Tuning an antibody interface against the toxin CcdB

The starting design was an antibody Fv, a VH domain paired with a VL domain, modelled against the toxin CcdB from Rhodobacterales. Every structure and outcome described here was computed rather than measured.

Target sequence: MTQATIHRLHGGGELVCRIQTDLGIETPYILCAPILPRSDWGALVPKLHIPFHLDDRPHVILMSQMVALPAAQIGPAIGDASACRDDIVAAVDLLVSGF

Starting design: VH: EVQLVESGGGLVQPGGSLRLSCAASGFTFSFYGMNWVRQAPGKGLEWVGEIRREYSGYTTHYAESVKGRFTISRDDSKNSLYLQMNSLKTEDTAVYYCARFDRSLFNGFKDPHYSDPWGQGTTVTVSS VL: DIVMTQTPLSLSVTPGQPASISCKSSQSVLNPLGRNKLNWVLQKPGQSPQRLIYEASKRFSGVPDRFSGSGSGTDFTLKISRVEAEDVGVYYCMQLFGLPTFGQGTKLEIK

The two are predicted to dock like this:
């Protein structure tokens, strides 16, 4: 499963987590969540801000700030947040349905 | 006090090299992307290049007029930004400023309260 | 590169009167997050540049409220409601959507 792959955006080098699954369908925009260093972010909102480590450094996945980005802007995968997959799906469920 | 201080400017002949430094203080230097901007005598501002922070992979980008000749680097442990200028031309004559501004997509998550610092500038003169 | 075009390039204003500077970009500077990456920069005589406005219309702290920015996409305006002597200098628009580029500058003088 290729969900929860981590990418750098072309140009700026910002990190995103791909939320959209890859079922062999190419879409012009890809649903992503920003990834920031933990030090860049204040208090975490439980279930919507997912802490994890990337290359042994604390980071956070911002599910409340999900954005659809042009597919051409998304660089190759540089890692994955597969350990966070259940938390990511739960955050989507919370945002969409309230549960 | 937030401060940027450039140094290393001077007179150099065409084809020569020069290295500029920018010392940062009063803020966490490693949290910010950094830029070089120049101003030729009597002319407007021209962006020279940028170096992104570690989060963005320390990537660099350059104006076409300097690409291949100039190299930007940083040392976060010394709070310092550098500009290595090679194969200098008379057109490179300018005051060179270092500046802290950031064009990253997620910049708005860090709402700036105060205008970002610029240094006082250092003068590079390229002439025979 | 995104070309930034300012008009006018020179402006002479009686103290207390308004001033307006136009900036047009060769392509939209509106990013995917809905933010206009347009800035206004002032360089006072003998000083380093300083940003006054970011995201087209937002003032940095300490910038007087007589400065206002407006516009979206490709067309932007800086207005000074009542020009004061301390406002003299060169005003640049600058975009941060792509590789940064500046307009040519508008020199503001007091009549």

Residues are numbered sequentially along each chain, without an antibody numbering scheme. VH made most of the contacts. In CDR-H2, VH Y55 lay against target E14, L15, I35, L36 and P37, while VH R53 and E54 formed salt bridges with target D40 and R57, respectively. In CDR-H3, VH L105 and F106 covered target E14 and nearby nonpolar residues, VH F109 sat by target W41, and VH K110 also paired with target D40. VL P32 and L33 rested on target L69 and V67.

Each step was compared with the parent sequence, meaning the best design up to that point.

1. Under VH L105Y + F106K, predicted affinity for the target fell sharply. In the parent, both residues touched target E14, and VH F106 also covered target V16, P34 and L36. The variant could not be placed reliably. A lysine would plausibly be costly to bury on that nonpolar patch, although the two mutations were not separated.

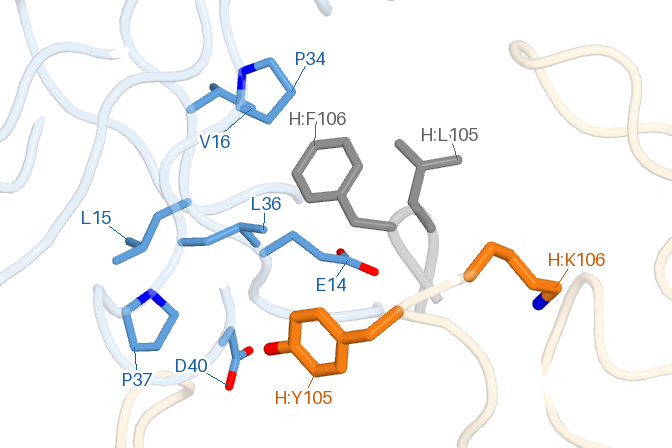
VH L105Y + F106K laid onto the parent's pose, with old side chains in gray, new ones in orange, and target residues including E14, V16, P34 and L36 in blue. These views use one predicted model apiece and draw its polar contacts as dashes; the text goes by what most predictions agree on, which may be fewer bonds.

2. With VH S104E, the binder was predicted to grip the target far better. The serine had rested against target E14, whereas the glutamate sat near target D40. Two negative charges would ordinarily repel, so these contacts did not explain the gain. The variant became the parent sequence.

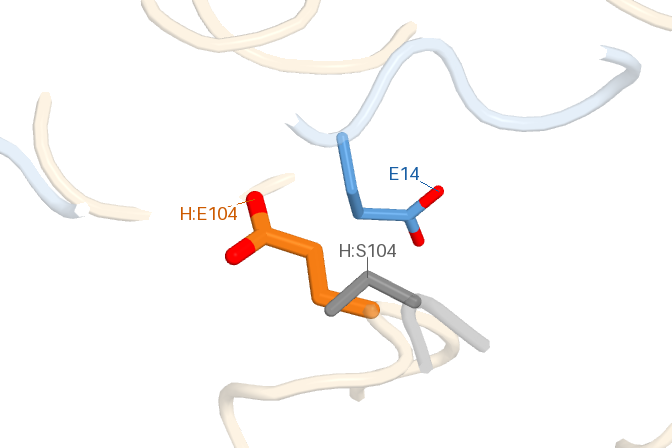
VH S104E beside target E14.

3. For VH L105Y + VH K110A + VL L33F, the computed binding verdict was strongly unfavorable. The original residues had met target E14, D40 and V67, respectively, and no dependable pose emerged for their replacements. Alanine could not have kept the lysine's salt bridge, and either new ring may have been too bulky, but no single mutation could be blamed.

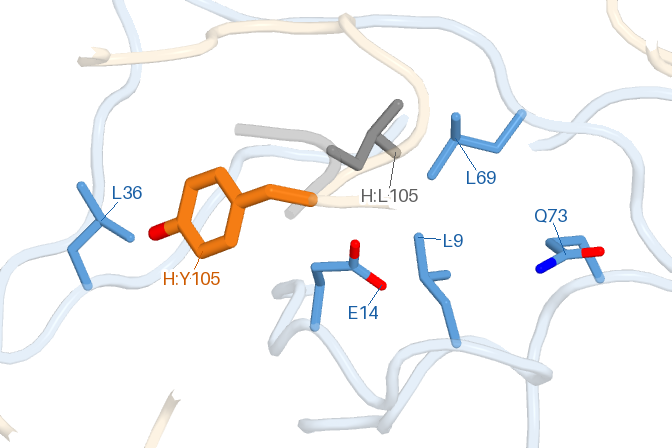
VH L105Y with target L9, E14, L36, L69 and Q73.

4. Under VH R52L, modelled affinity held steady. Leucine still leaned on target G12 but gave up the arginine's hydrogen bond to that backbone and the salt bridge it made with target E14 in the parent. VH H61 also lost its hydrogen bond to target G11. These polar contacts apparently brought little net benefit, perhaps because water could replace them. The parent sequence was kept.

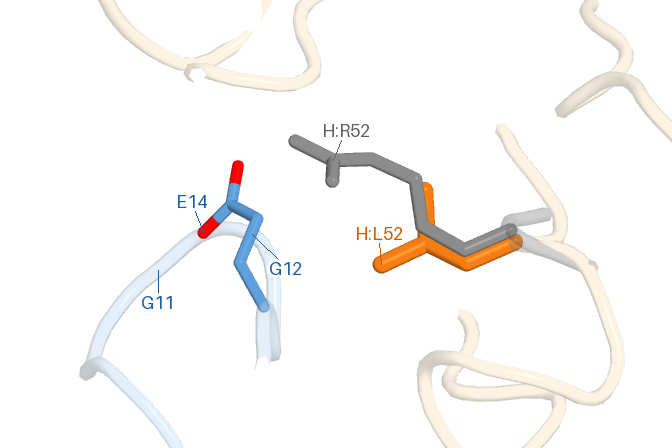
VH R52L next to target G11, G12 and E14.

5. With VH Y55L + F109Y, the predicted grip was far weaker. VH Y55 had combined broad packing with hydrogen bonds to the backbone of target L15 and I35, while VH F109 touched target W41. The new binding geometry was uncertain. Leucine lacks both the ring and the hydroxyl of tyrosine, which offered a likely reason, though VH F109Y may have contributed.

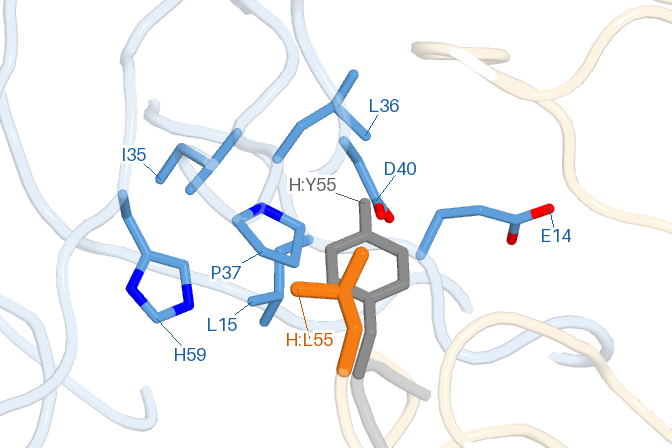
VH Y55L among target E14, L15, I35, L36 and P37.

6. For VH E104Y, the binding prediction was strongly unfavorable. The mutation removed the negative charge near target D40, which might have been expected to help, yet it left no trustworthy pose. Glutamate had now outranked both serine and tyrosine, suggesting that its charge or its influence on the loop's shape mattered here.

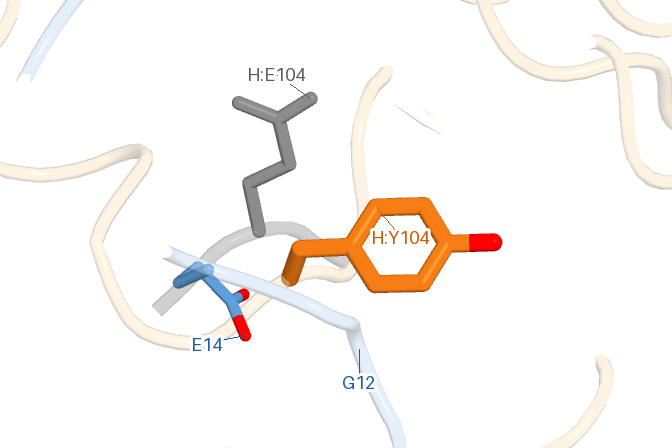
VH E104Y near target G12 and E14.

7. Under VH R103K + K110W, computed affinity dropped steeply. VH R103 had only grazed target E14, whereas VH K110 lay against target D40 and formed a salt bridge with it. Trading that charge for a bulky ring seemed the likelier cause, but the mutations came together and the variant's contacts could not be established.

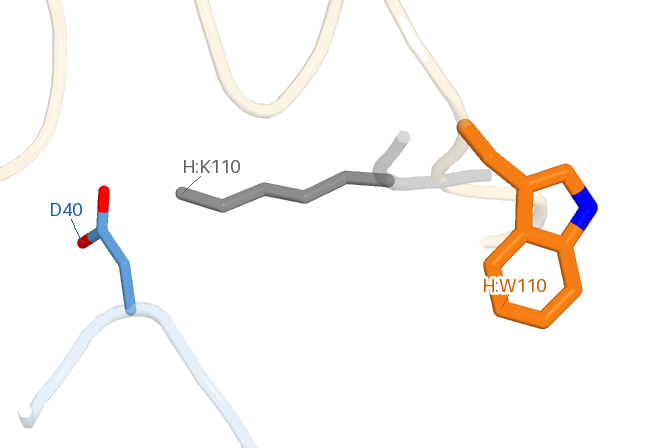
VH K110W laid onto the parent's pose beside target D40.

8. With VH E54Q + G57Y, the binder was expected to hold the target far less well. VH Q54 still reached target R57, but a hydrogen bond and packing replaced the salt bridge. VH Y57 packed and hydrogen-bonded against target R8, which glycine had scarcely reached. Elsewhere, VH S56 and H61 lost contacts with target G13 and G11. The added contacts apparently failed to offset the lost charge pairing, the ring's bulk, or both.

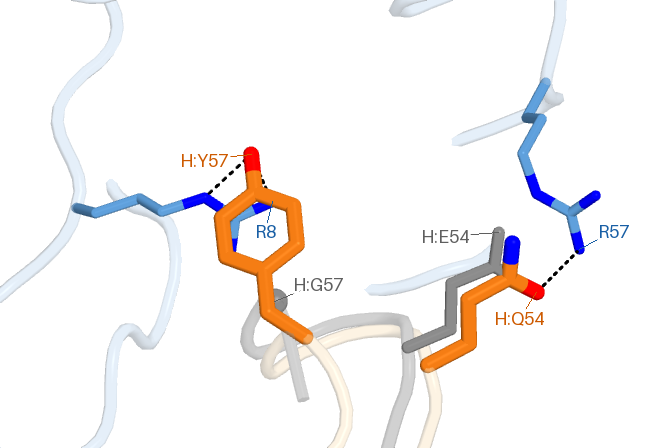
VH E54Q + G57Y with target R8 and R57.

9. For VH F31Q + G108F + F109N, the modelled binding verdict was favorable. VH G108 had made no consistent contact, but the new phenylalanine settled against target P34, W41, L62 and Q65. VH N109 kept the contact with target W41, and VH position 31 still only brushed target S39. Covering that largely hydrophobic patch was a plausible source of the gain, although VH G108F was never tested alone. All three mutations were carried forward.

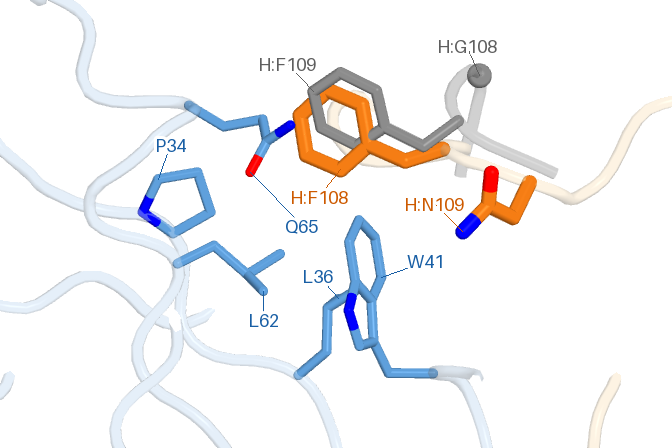
VH G108F + F109N near target P34, W41, L62 and Q65, with the old binder laid onto the new pose.

10. Under VH R53L + S56W + F106Y, predicted affinity went far down. In the parent, VH R53 paired with target D40, VH S56 fitted against target G12 and G13, and VH F106 contacted target L9, E14, V16 and P34. The variant had no convincing placement. A lost salt bridge, crowding at the glycine loop and a hydroxyl on a nonpolar surface were all possible causes.

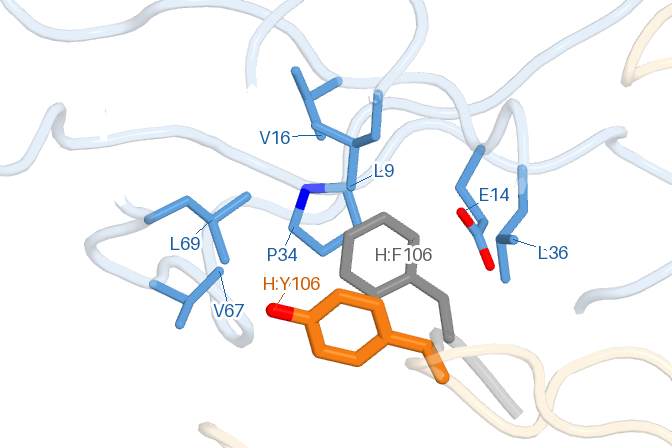
VH F106Y laid onto the parent's pose among target L9, E14, V16 and P34.

11. With VH L105F, the modelled grip was weaker. Phenylalanine kept leucine's packing and backbone hydrogen bond with target E14, and also reached target L9, L69 and Q73. However, VL P32 lost touch with target L69, as did VH S56 with target G13. The larger side chain seemed to gain its contacts at other residues' expense, and leucine stayed.

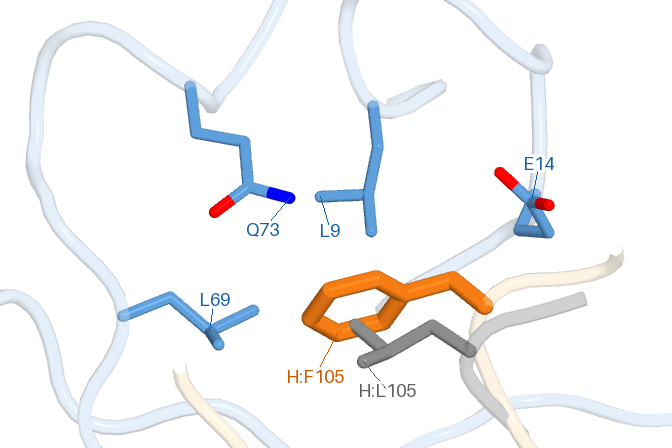
VH L105F with target L9, E14, L69 and Q73.

12. For VH R53K + VH Y55S + VL P32V, the computed verdict on binding was strongly unfavorable. The mutations altered the salt bridge partner of target D40, the tyrosine spanning target L15 and I35, and the proline on target L69. No reliable pose showed what replaced those contacts. Serine was probably too small to stand in for tyrosine, but its share of the loss was unknown.

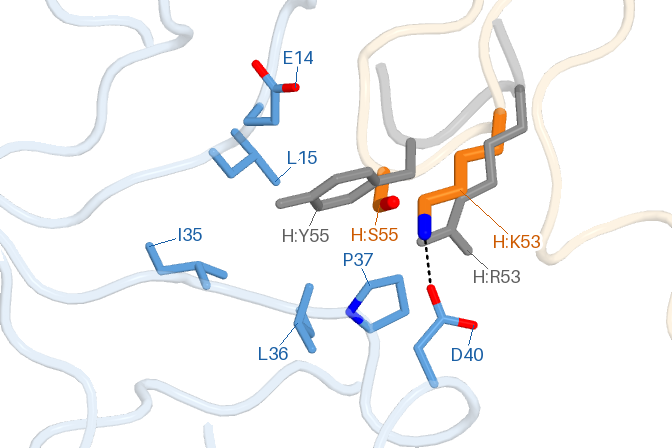
VH R53K + Y55S near target L15, I35, P37 and D40.

13. Under VH R52L + G57R, predicted affinity went up. VH L52 again kept only its packing on target G12, while VH R57 lay along target R8 despite their like charges. VH N109 gained a hydrogen bond to the backbone of target D40, and VH S56 and H61 lost contacts with target G13 and G11. Since VH R52L had been neutral in an earlier parent, the gain may have come from the new arginine or from the combination. Arginines can stack their flat charged ends, which might have eased the repulsion. Both mutations joined the parent sequence.

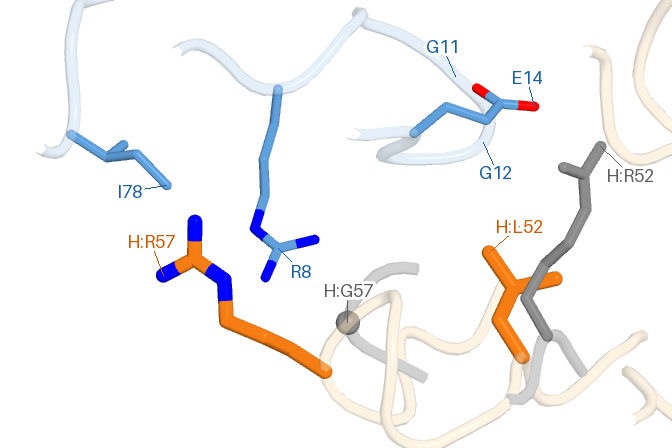
VH R52L + G57R with target R8, G11, G12, E14 and I78.

14. With VH R53Y + S56D + R57A, the binder was predicted to grip far worse. The parent's residues had supplied a salt bridge to target D40, a hydrogen bond to the backbone of target G12 and packing against target R8. The variant's pose was unresolved. Removing two arginines and adding an aspartate made CDR-H2 much more negative, which may have suited the nearby acidic target residues poorly.

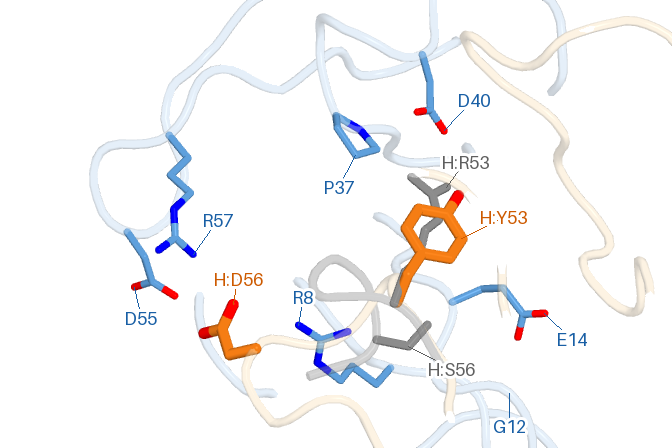
VH R53Y + S56D laid onto the parent's pose near target R8, G12, E14 and D40.

15. For VH N107G, the predicted binding verdict was neutral. Neither asparagine nor glycine made a lasting contact with the target, which probably explained why this CDR-H3 position tolerated the swap even between two interface phenylalanines. The parent sequence kept its asparagine.

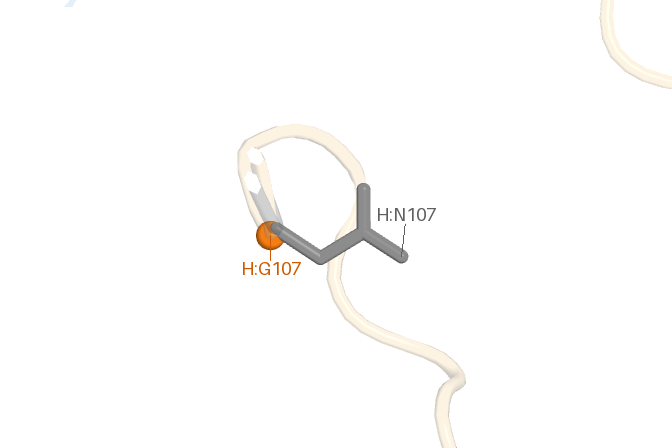
VH N107G, with no target residue close enough to be drawn.

16. Under VH E54D + R57Y, modelled affinity fell a long way. The shorter VH D54 preserved the salt bridge to target R57. VH Y57 kept the packing against target R8, removed the like-charge pairing and added a hydrogen bond to target D55. These contacts did not account for the loss. As in step 8, the tyrosine arrived with a change at VH position 54, so their effects could not be untangled.

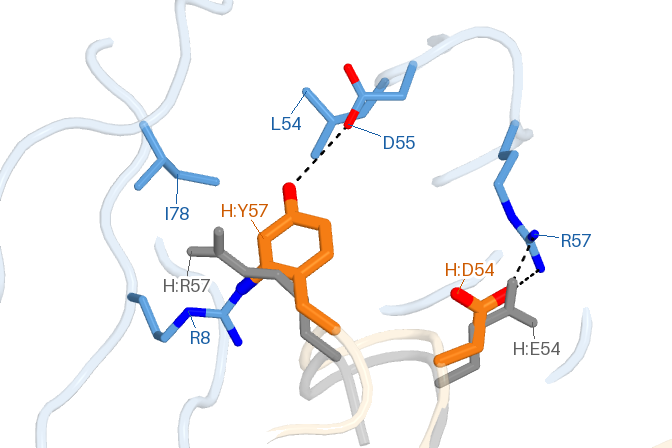
VH E54D + R57Y with target R8, D55 and R57.

17. With VH R53F, the computed grip was much weaker. Arginine's salt bridge to target D40 disappeared, and the phenylalanine found no stable contact in return. VH K110 lost its own salt bridge to the same aspartate, while VL P32 picked up a contact with target P70. The arginine therefore seemed to help hold CDR-H3 against this part of the target as well.

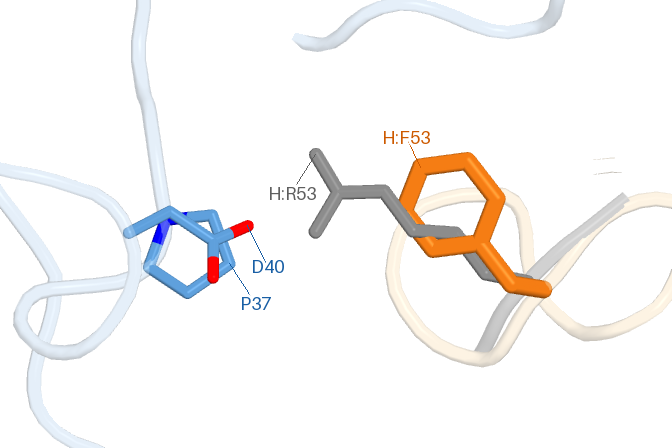
VH R53F beside target P37 and D40.

18. For VH R53K, the modelled binding verdict was strongly unfavorable. Lysine kept the positive charge but only skimmed target D40. The salt bridge from VH K110 again vanished, and VH N109 came away from target W41. Charge alone appeared insufficient: the site probably depended on arginine's longer reach and its ability to offer paired hydrogen bonds to a carboxylate.

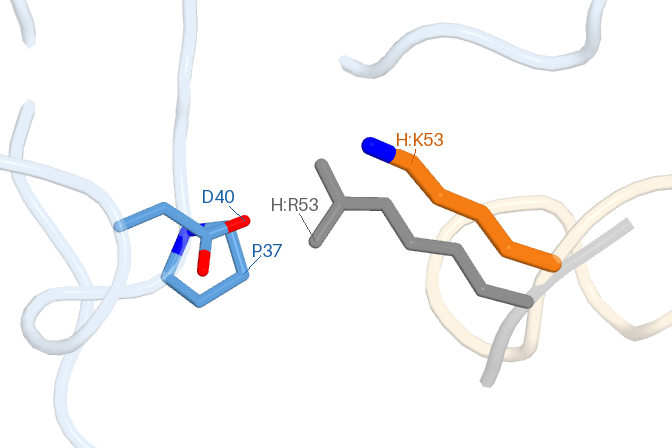
VH R53K beside target P37 and D40.

The best design overall came from step 13 and carried VH F31Q + R52L + G57R + S104E + G108F + F109N, with VL unchanged. It was predicted to bind far better than the starting design, and its interface was modelled with confidence.

Final design: VH: EVQLVESGGGLVQPGGSLRLSCAASGFTFSQYGMNWVRQAPGKGLEWVGEILREYSRYTTHYAESVKGRFTISRDDSKNSLYLQMNSLKTEDTAVYYCARFDRELFNFNKDPHYSDPWGQGTTVTVSS VL: DIVMTQTPLSLSVTPGQPASISCKSSQSVLNPLGRNKLNWVLQKPGQSPQRLIYEASKRFSGVPDRFSGSGSGTDFTLKISRVEAEDVGVYYCMQLFGLPTFGQGTKLEIK

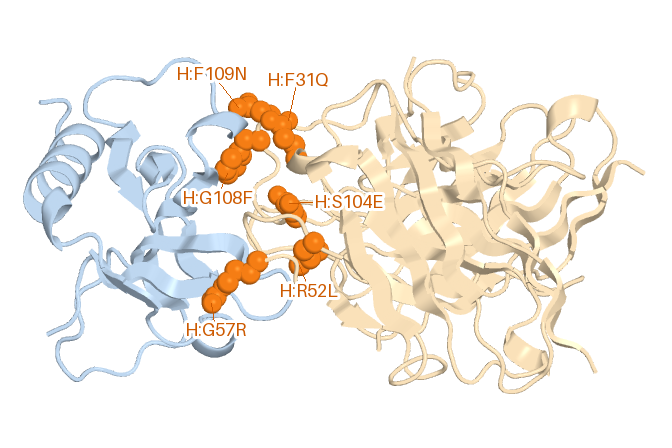
The whole final complex, with the target in pale blue, the binder in pale orange and the side chains that differ from the start as orange spheres.

The predictions favored a hydrophobic center with precisely placed charges around it. VH Y55 provided a ring for packing along with hydrogen bonds to the backbone of target L15 and I35. VH F106 and F108 covered the surface running from target L9 and V16 through P34 to W41 and L62, while VH L105 lay on target E14 and left room for VL P32 on target L69. The case for those aromatic residues rested on their contacts and on combined mutations.

Among the charges, the clearest preferences were arginine at VH 53, facing target D40, and glutamate at VH 104, whose benefit the contacts left unexplained. The best design also paired VH K110 with target D40, paired VH E54 with target R57, and set VH R57 against target R8. VH positions 52 and 107 each tolerated the one replacement tried.

The predictions argued against replacing VH R53, even with lysine, and against aromatic side chains at VH 104 or 105. More tentatively, they disfavored shrinking VH Y55, making VH F106 more polar, removing the charge of VH K110, or combining a tyrosine at VH 57 with a change to VH E54. Extra contacts alone were no guarantee of better predicted binding to this target.